# Nanobody design against a DUF2141 domain

The target is a DUF2141 domain-containing protein from Aliiroseovarius.

Target sequence: MKSIVFSTLLASSLATPAVAETLICTFDVTERHRDWVPAQITLIRDRDYGRDKVSAEIFRKSGKPFIPAKLMLSTDERIRFGFQNIDPSVTNAGGYARRDVGSARYSLTIYSDERPALLKATTKPETLGWSNLKVRFKGECKKK

Starting nanobody, numbered sequentially along its chain: EVQLVESGGGLVQAGGSLRLSCVASGIIVSRAFLAWYRQPPGNERDWVATIVNGVTFYADSVKGRFTVSRDNAKNTLYLQMNSLEPEDTATYYCWDEFRRIWGQGTLVTVSS

The predicted pose of the binder on its target:
């Protein structure tokens, strides 16, 4: 008696669709910084295509419902993502970029143990030599 | 073959309701990163709503009026549109973010 196995194996390729993992991260962002630092971030991980995304209310309100997240570090201890909120409408004022207006860089670090998640945020300086505003907040991420 | 097929568009009076459907084949809706977009006549496509892994997101212009959901048994994405306004008149498209696939669109016309 022969078993036919190939037809089920061909159908099993349909069982590997893109799989999104979603983490909802909440941070203790003080009111002074809530207009540019998100207090809640949704991280969507794309295991199949490597197109990780973040979303936050302040980004959605500015017409950027999903911002690309770059995987910066992945170890057994921690994983880190970088992302930016850039407003290209202000990049050419006076012949140079005005990066401080609606422009910021973010670093999200998530630990494998009980340590709080860490959100670092930096405004991009408009010109060389200007100090940027750097803040950090602690929080937690929960898998959805 | 991966396909997204929208349906349920039509003519509806202002204040009315309509439910759009997006039937997927070749992907599993419950594990996909899916969105609704709309293109008003003579304009660019605008983001409307997204569902990914049970989490939903809405554009401010539709928040509280529109609900995105899915039926896993039918492998179908829905957009429930309530309190429709003439400004909601558009062709509505289903979109798979990871695969970058559009459906063909379904026209919604909201009359005064």
């Amino acid at each position: 008696m022969k078993s036919i196995v190939f037809s089920t194996l061909l159908a099993s390729s349909l069982a590997t669709p893109a799989v999104a993992e979603t983490l909802i991260c909440t941070f203790d962002v003080t009111e002074r910084h809530r207009d540019w630092v998100p207090a809640q971030i949704t991280l969507i991980r794309d295991r199949d295509y490597g197109r990780d995304k973040v979303s936050a209310e302040i980004f959605r309100k500015s017409g950027k419902p999903f911002i690309p997240a770059k995987l910066m570090l992945s170890t057994d201890e921690r994983i880190r993502f970088g992302f930016q909120n850039i407003d290209p409408s202000v990049t050419n004022a006076g012949g140079y970029a005005r990066r401080d207006v609606g422009s910021a860089r973010y670093s999200l670090t998530i630990y494998s143990d009980e340590r709080p998640a860490l959100l670092k945020a930096t405004t991009k300086p408009e010109t060389l030599g200007w100090s940027n505003l750097k803040v950090r907040f602690k929080g937690e991420c929960k898998k959805k | 073959e991966v396909q997204l097929v929208e349906s349920g568009g039509g003519l509806v009076q202002a204040g009315g309701s309509l439910r759009l459907s997006c039937v997927a084949s070749g992907i599993i809706v419950s594990r996909a990163f899916l969105a609704w977009y709309r293109q008003p006549p003579g304009n660019e496509r605008d983001w409307v709503a997204t569902i990914v892994n049970g989490v939903t997101f809405y554009a401010d212009s539709v928040k509280g009026r529109f609900t995105v959901s899915r039926d896993n048994a039918k492998n179908t994405l829905y957009l429930q549109m309530n309190s429709l306004e003439p400004e909601d008149t558009a062709t509505y498209y289903c979109w798979d973010e990871f695969r970058r696939i559009w459906g063909q669109g379904t026209l919604v016309t909201v009359s005064s």

All structures and outcomes here come from computational prediction, and none has been measured in the laboratory.

## CDR3 around position 97

The first round makes the swap E97R in the binder's CDR3, where the glutamate forms a salt bridge with the target's K53. Predicted binding is far weaker than for the starting design, which remains the baseline. The variant cannot be placed reliably on the target. Reversing the charge probably turns attraction to K53 into repulsion.

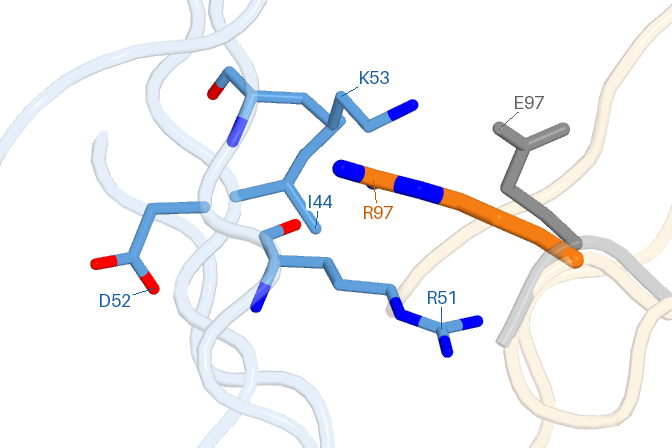
E97R laid onto the earlier pose near the target's I44, R51, D52 and K53, with the old side chain gray, the new one orange and target residues blue. In every panel, a dashed line is a polar contact in that particular model; the text follows the consensus of the predictions, so the two can differ.

The next round pairs E97Y with V55Y, replacing both the partner of K53 and a CDR2 valine that rests against the target's K144. The calculation strongly disfavors the pair and finds no dependable binding arrangement. Losing the salt bridge could be enough to explain this, although the bulk added at position 55 may contribute.

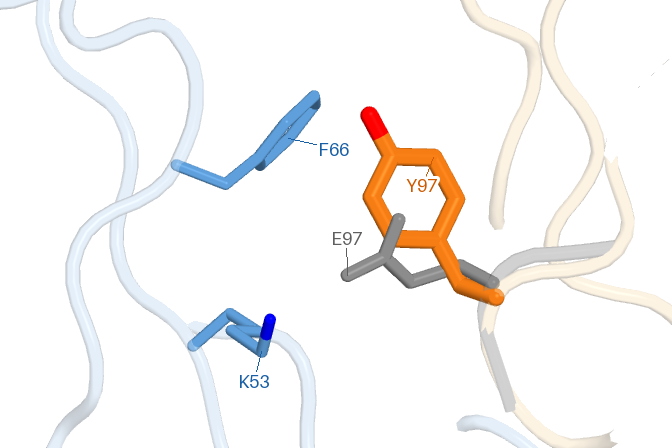
E97Y laid onto the earlier pose beside the target's K53 and F66.

## CDR1, CDR2 and the surface around the target's F66

In CDR1, R31Y replaces an arginine that lies against the target's V19. Predicted affinity is essentially unchanged, and the swap is not kept. The tyrosine meets the target's P17 instead, while the binder's F98 loses contact with the target's Y49. An aromatic ring suits a proline surface, but here it seems only to trade one contact for another.

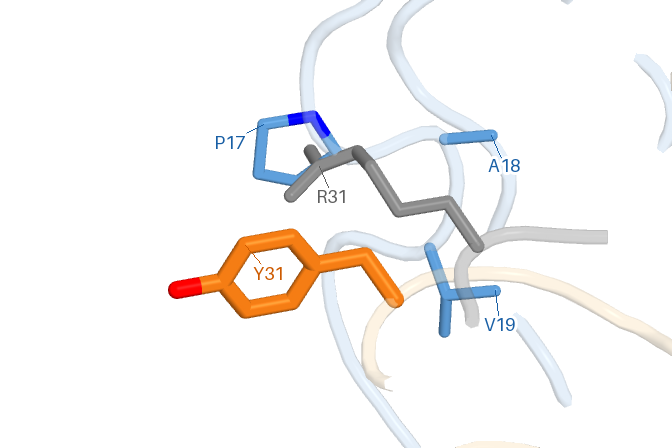
R31Y beside the target's P17, A18 and V19.

The swap F57T alters a CDR2 phenylalanine that spans the target's T42, S55, R60 and F66. This variant is predicted to bind far worse, and its position on the target is uncertain. A short, polar threonine probably cannot supply the nonpolar surface that this site needs.

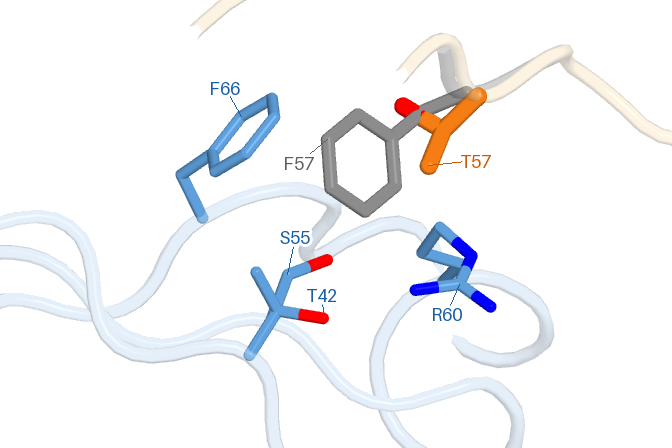
F57T laid onto the earlier pose among the target's T42, S55, R60 and F66.

F33W and V52W are then made together. The binder's F33 touches the target's I44, K53 and F66, and its V52 also leans on I44. Predicted affinity decreases sharply, with no trustworthy model of the complex. Two tryptophans may overcrowd the space around I44, but their separate effects are unknown.

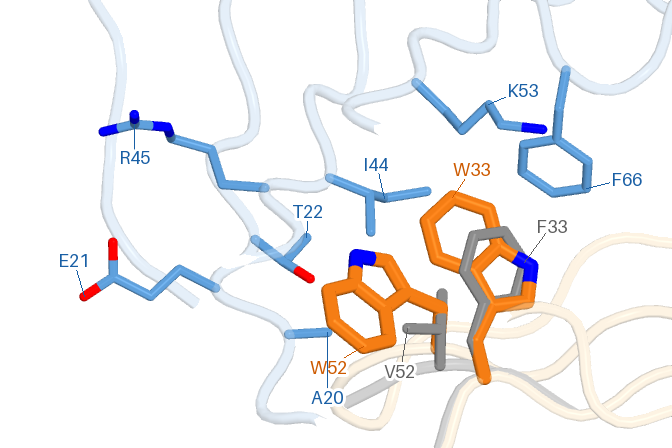
F33W and V52W laid onto the earlier pose near the target's T22, I44, K53 and F66.

T50I changes a CDR2 threonine that sits against the target's F66. The calculation rates it level with the baseline, which stays in place. The isoleucine reaches both P65 and F66, and the binder's E97 also meets F66. However, the binder's F57 loses F66, its R31 loses V19, and its R100 comes close to the like-charged K53 of the target. These gains and losses may cancel.

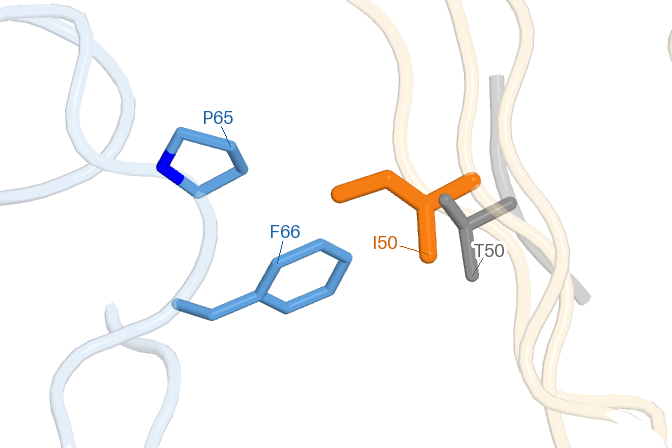
T50I next to the target's P65 and F66.

Back in CDR1, I28F replaces a residue with no lasting contact to the target. Predicted binding stays about the same, and the swap is dropped. The phenylalanine finds no steady partner either, and the binder's F98 slips off the target's Y49. Added hydrophobic surface seems to offer little where it does not reach the target.

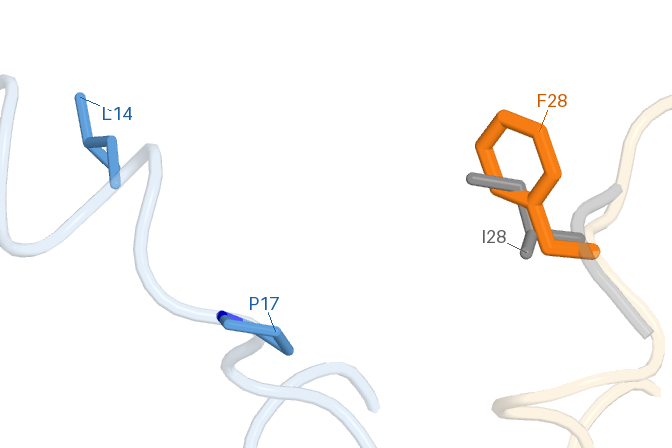
I28F with the target's L14 and P17.

V55A shortens the binder's valine that rests on the target's K144. The variant is predicted to bind more weakly. Alanine only grazes K144, and the binder's R31 and F98 lose their respective contacts with the target's V19 and Y49. The valine's methyl groups probably help to seat this edge of CDR2.

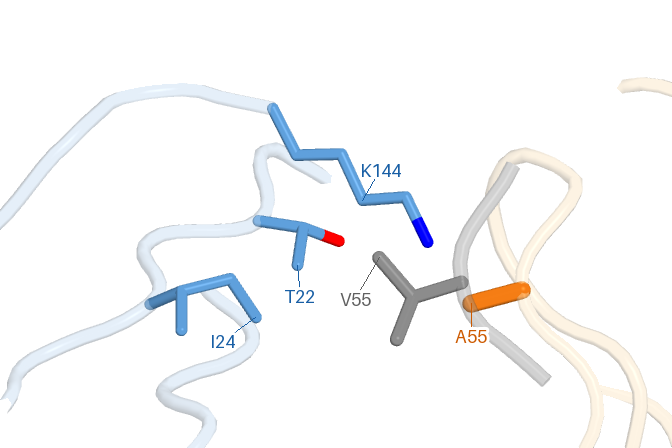
V55A near the target's T22, I24 and K144.

One position earlier, G54T gives a side chain to a glycine that only brushes the target's K144. Predicted affinity increases, and this design becomes the baseline. The threonine also makes little contact with K144, while the binder's V52 gains the target's T22 and its F98 loses Y49. The contacts do not clearly explain the gain, though replacing a flexible glycine may steady the loop.

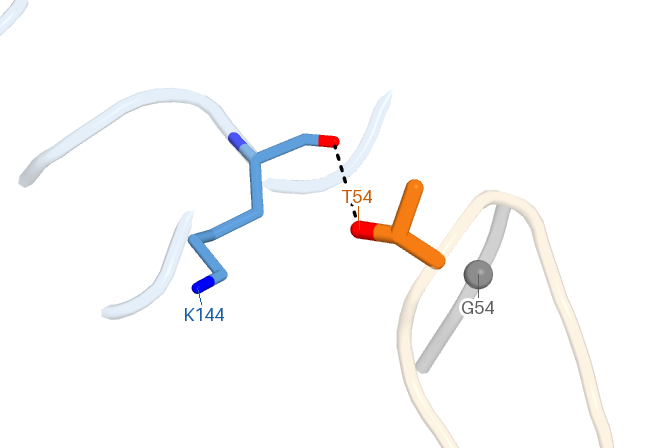
G54T beside the target's K144.

## CDR3 and the binder's position 57

On the baseline carrying G54T, R99L replaces a CDR3 arginine that lies along the target's Y49. The calculation shows no real preference, so the arginine is retained. Leucine makes only a glancing contact with the target's R51, and the binder's V52 and R100 lose touch with T22 and R51, respectively. The arginine's contact with Y49 therefore appears dispensable.

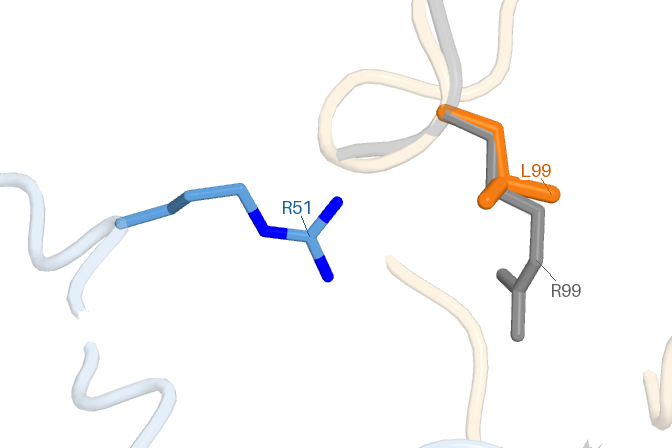
R99L near the target's R51, with the old binder laid onto the new pose.

F57E puts an acid in place of the binder's ring that covers the target's T42, S55, R60 and F66. Predicted binding is weaker. The glutamate forms hydrogen bonds to T42 and S55 and a salt bridge with R60, but it does not touch F66. The binder's E97 also fits less closely against K53, and its R99 leaves Y49. The new polar bonds apparently fail to repay the lost hydrophobic contact and the cost of stripping water from a charge.

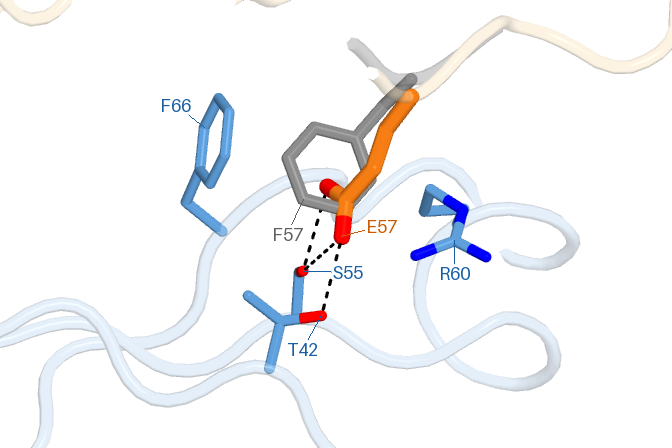
F57E among the target's T42, S55, R60 and F66.

F98D removes a CDR3 ring that, in this baseline, contacts the target's V19, A20, D46 and R51, with a backbone hydrogen bond to R51. The swap is disfavored by the calculation. Aspartate forms salt bridges with the target's R51 and K53, but the binder shifts. Its Y37 and V52 reach P65 and F66, and its D60 approaches the target's like-charged E57. Meanwhile its V52 leaves T22, its F57 leaves F66, and its E97 loses the bridge to K53. The ring probably anchors an orientation that the new charge pairs cannot preserve.

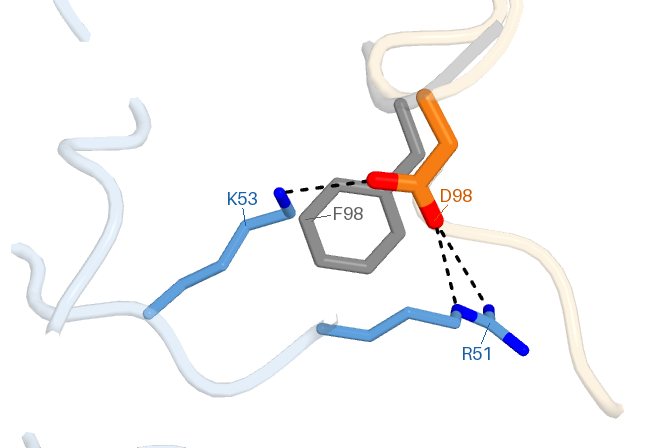
F98D with the target's R51 and K53, the old binder laid onto the new pose.

E97S and R99D together replace the binder's salt-bridge partner for the target's K53 and its arginine beside the target's Y49. This variant is predicted to bind much more weakly, and no reliable complex emerges. Neither swap is tested alone, but the result matches the other losses of E97. An acid two positions along evidently does not rescue the design.

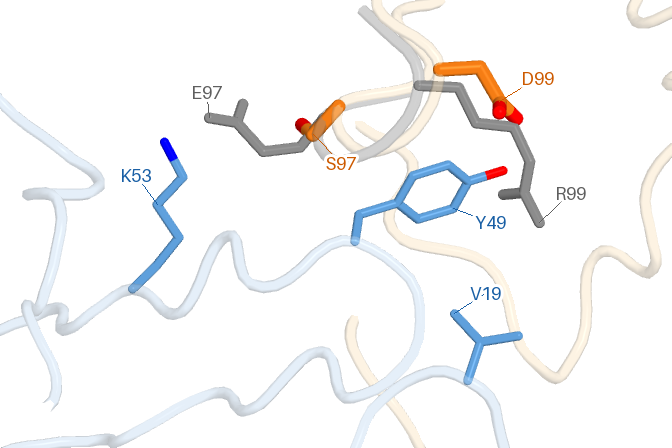
E97S and R99D laid onto the earlier pose near the target's V19, Y49 and K53.

## CDR2 and CDR1 along the target's strands

N53T changes a CDR2 asparagine that touches the target's T22 and forms hydrogen bonds with it and with the backbone of A20. Predicted affinity holds steady, and the baseline keeps its asparagine. Threonine preserves the bond to T22 and lies against A20, E21 and T22. That broader contact may offset the lost backbone bond.

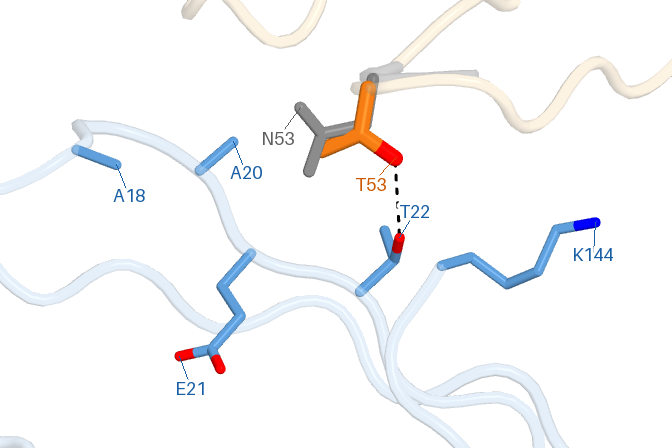
N53T beside the target's A20, E21 and T22.

F57L returns to the binder's phenylalanine over the target's T42, S55, R60 and F66. The variant is predicted to bind more tightly and becomes the baseline, with G54T retained. Leucine keeps only the contact with F66, and the binder's F98 regains the target's Y49. Considered alongside threonine and glutamate, this suggests that hydrophobic contact with F66 matters more than covering the polar neighbors. A smaller nonpolar side chain may also let the binder settle more comfortably.

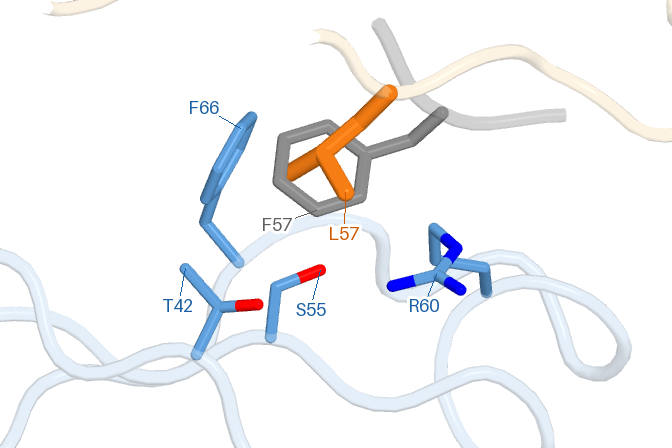
F57L among the target's T42, S55, R60 and F66.

R31Y and F33M are then combined in CDR1, where the arginine touches the target's V19 and the phenylalanine now touches I44 and F66. The calculation favors the pair, and both swaps are carried forward. Tyrosine covers both P17 and V19, while methionine keeps I44 and F66 and adds K53, perhaps because its flexible chain adapts to the space. R31Y alone was neutral on an earlier baseline, which hints at a role for methionine, but F33M is never isolated and the gain belongs to the pair.

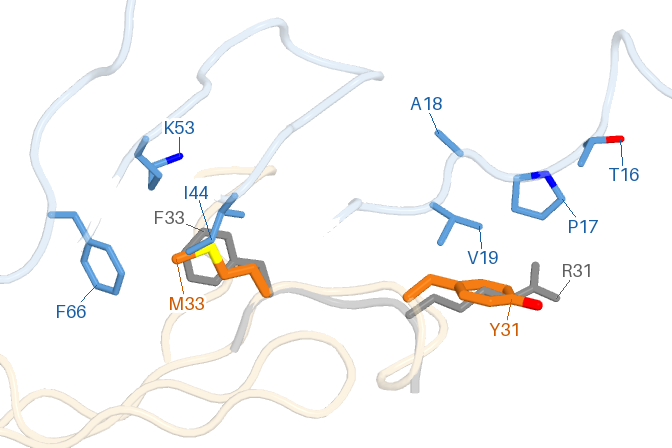
R31Y and F33M with the target's P17, V19, I44, K53 and F66.

## The interface as a whole

The best design carries R31Y, F33M, G54T and F57L, and it is predicted to bind far better than the starting nanobody. In its confidently modelled interface, the binder's T54 forms a hydrogen bond with the backbone of the target's K144, and its V55 rests on the target's I24.

Final nanobody sequence: EVQLVESGGGLVQAGGSLRLSCVASGIIVSYAMLAWYRQPPGNERDWVATIVNTVTLYADSVKGRFTVSRDNAKNTLYLQMNSLEPEDTATYYCWDEFRRIWGQGTLVTVSS

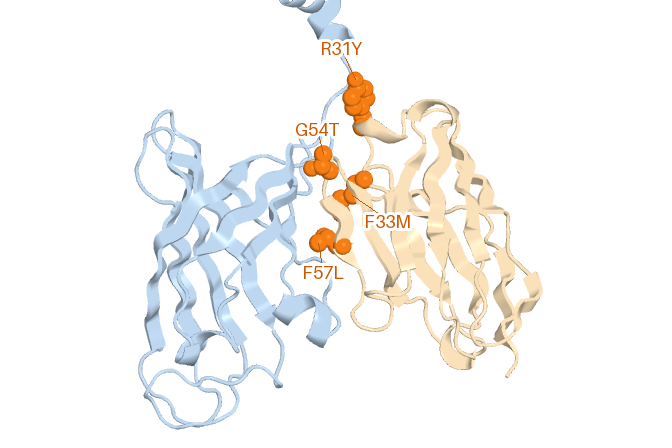
The final complex, with the target pale blue, the binder pale orange and the side chains that differ from the start as orange spheres.

The predictions favor a binder that covers the target's I44 and F66 with moderately sized nonpolar side chains, here M33, V52 and L57, supported by W47 and T50. They also favor glutamate at binder position 97, facing the target's K53, and phenylalanine at 98, lying against A20, D46 and Y49. At the edges, threonine is preferred to glycine at binder position 54 and valine to alanine at 55. Asparagine or threonine at 53 can bond to the target's T22, and tyrosine at 31, paired with M33, fits over the target's P17 and V19. Binder positions 28, 50 and 99 each tolerate a hydrophobic swap without predicted benefit.

The calculation disfavors every design lacking E97, as well as paired tryptophans at 33 and 52 and the polar residues tried at 57. Although the target offers several basic residues, replacing the binder's F57 or F98 with an acid to pair with them weakens predicted binding even when the salt bridges form.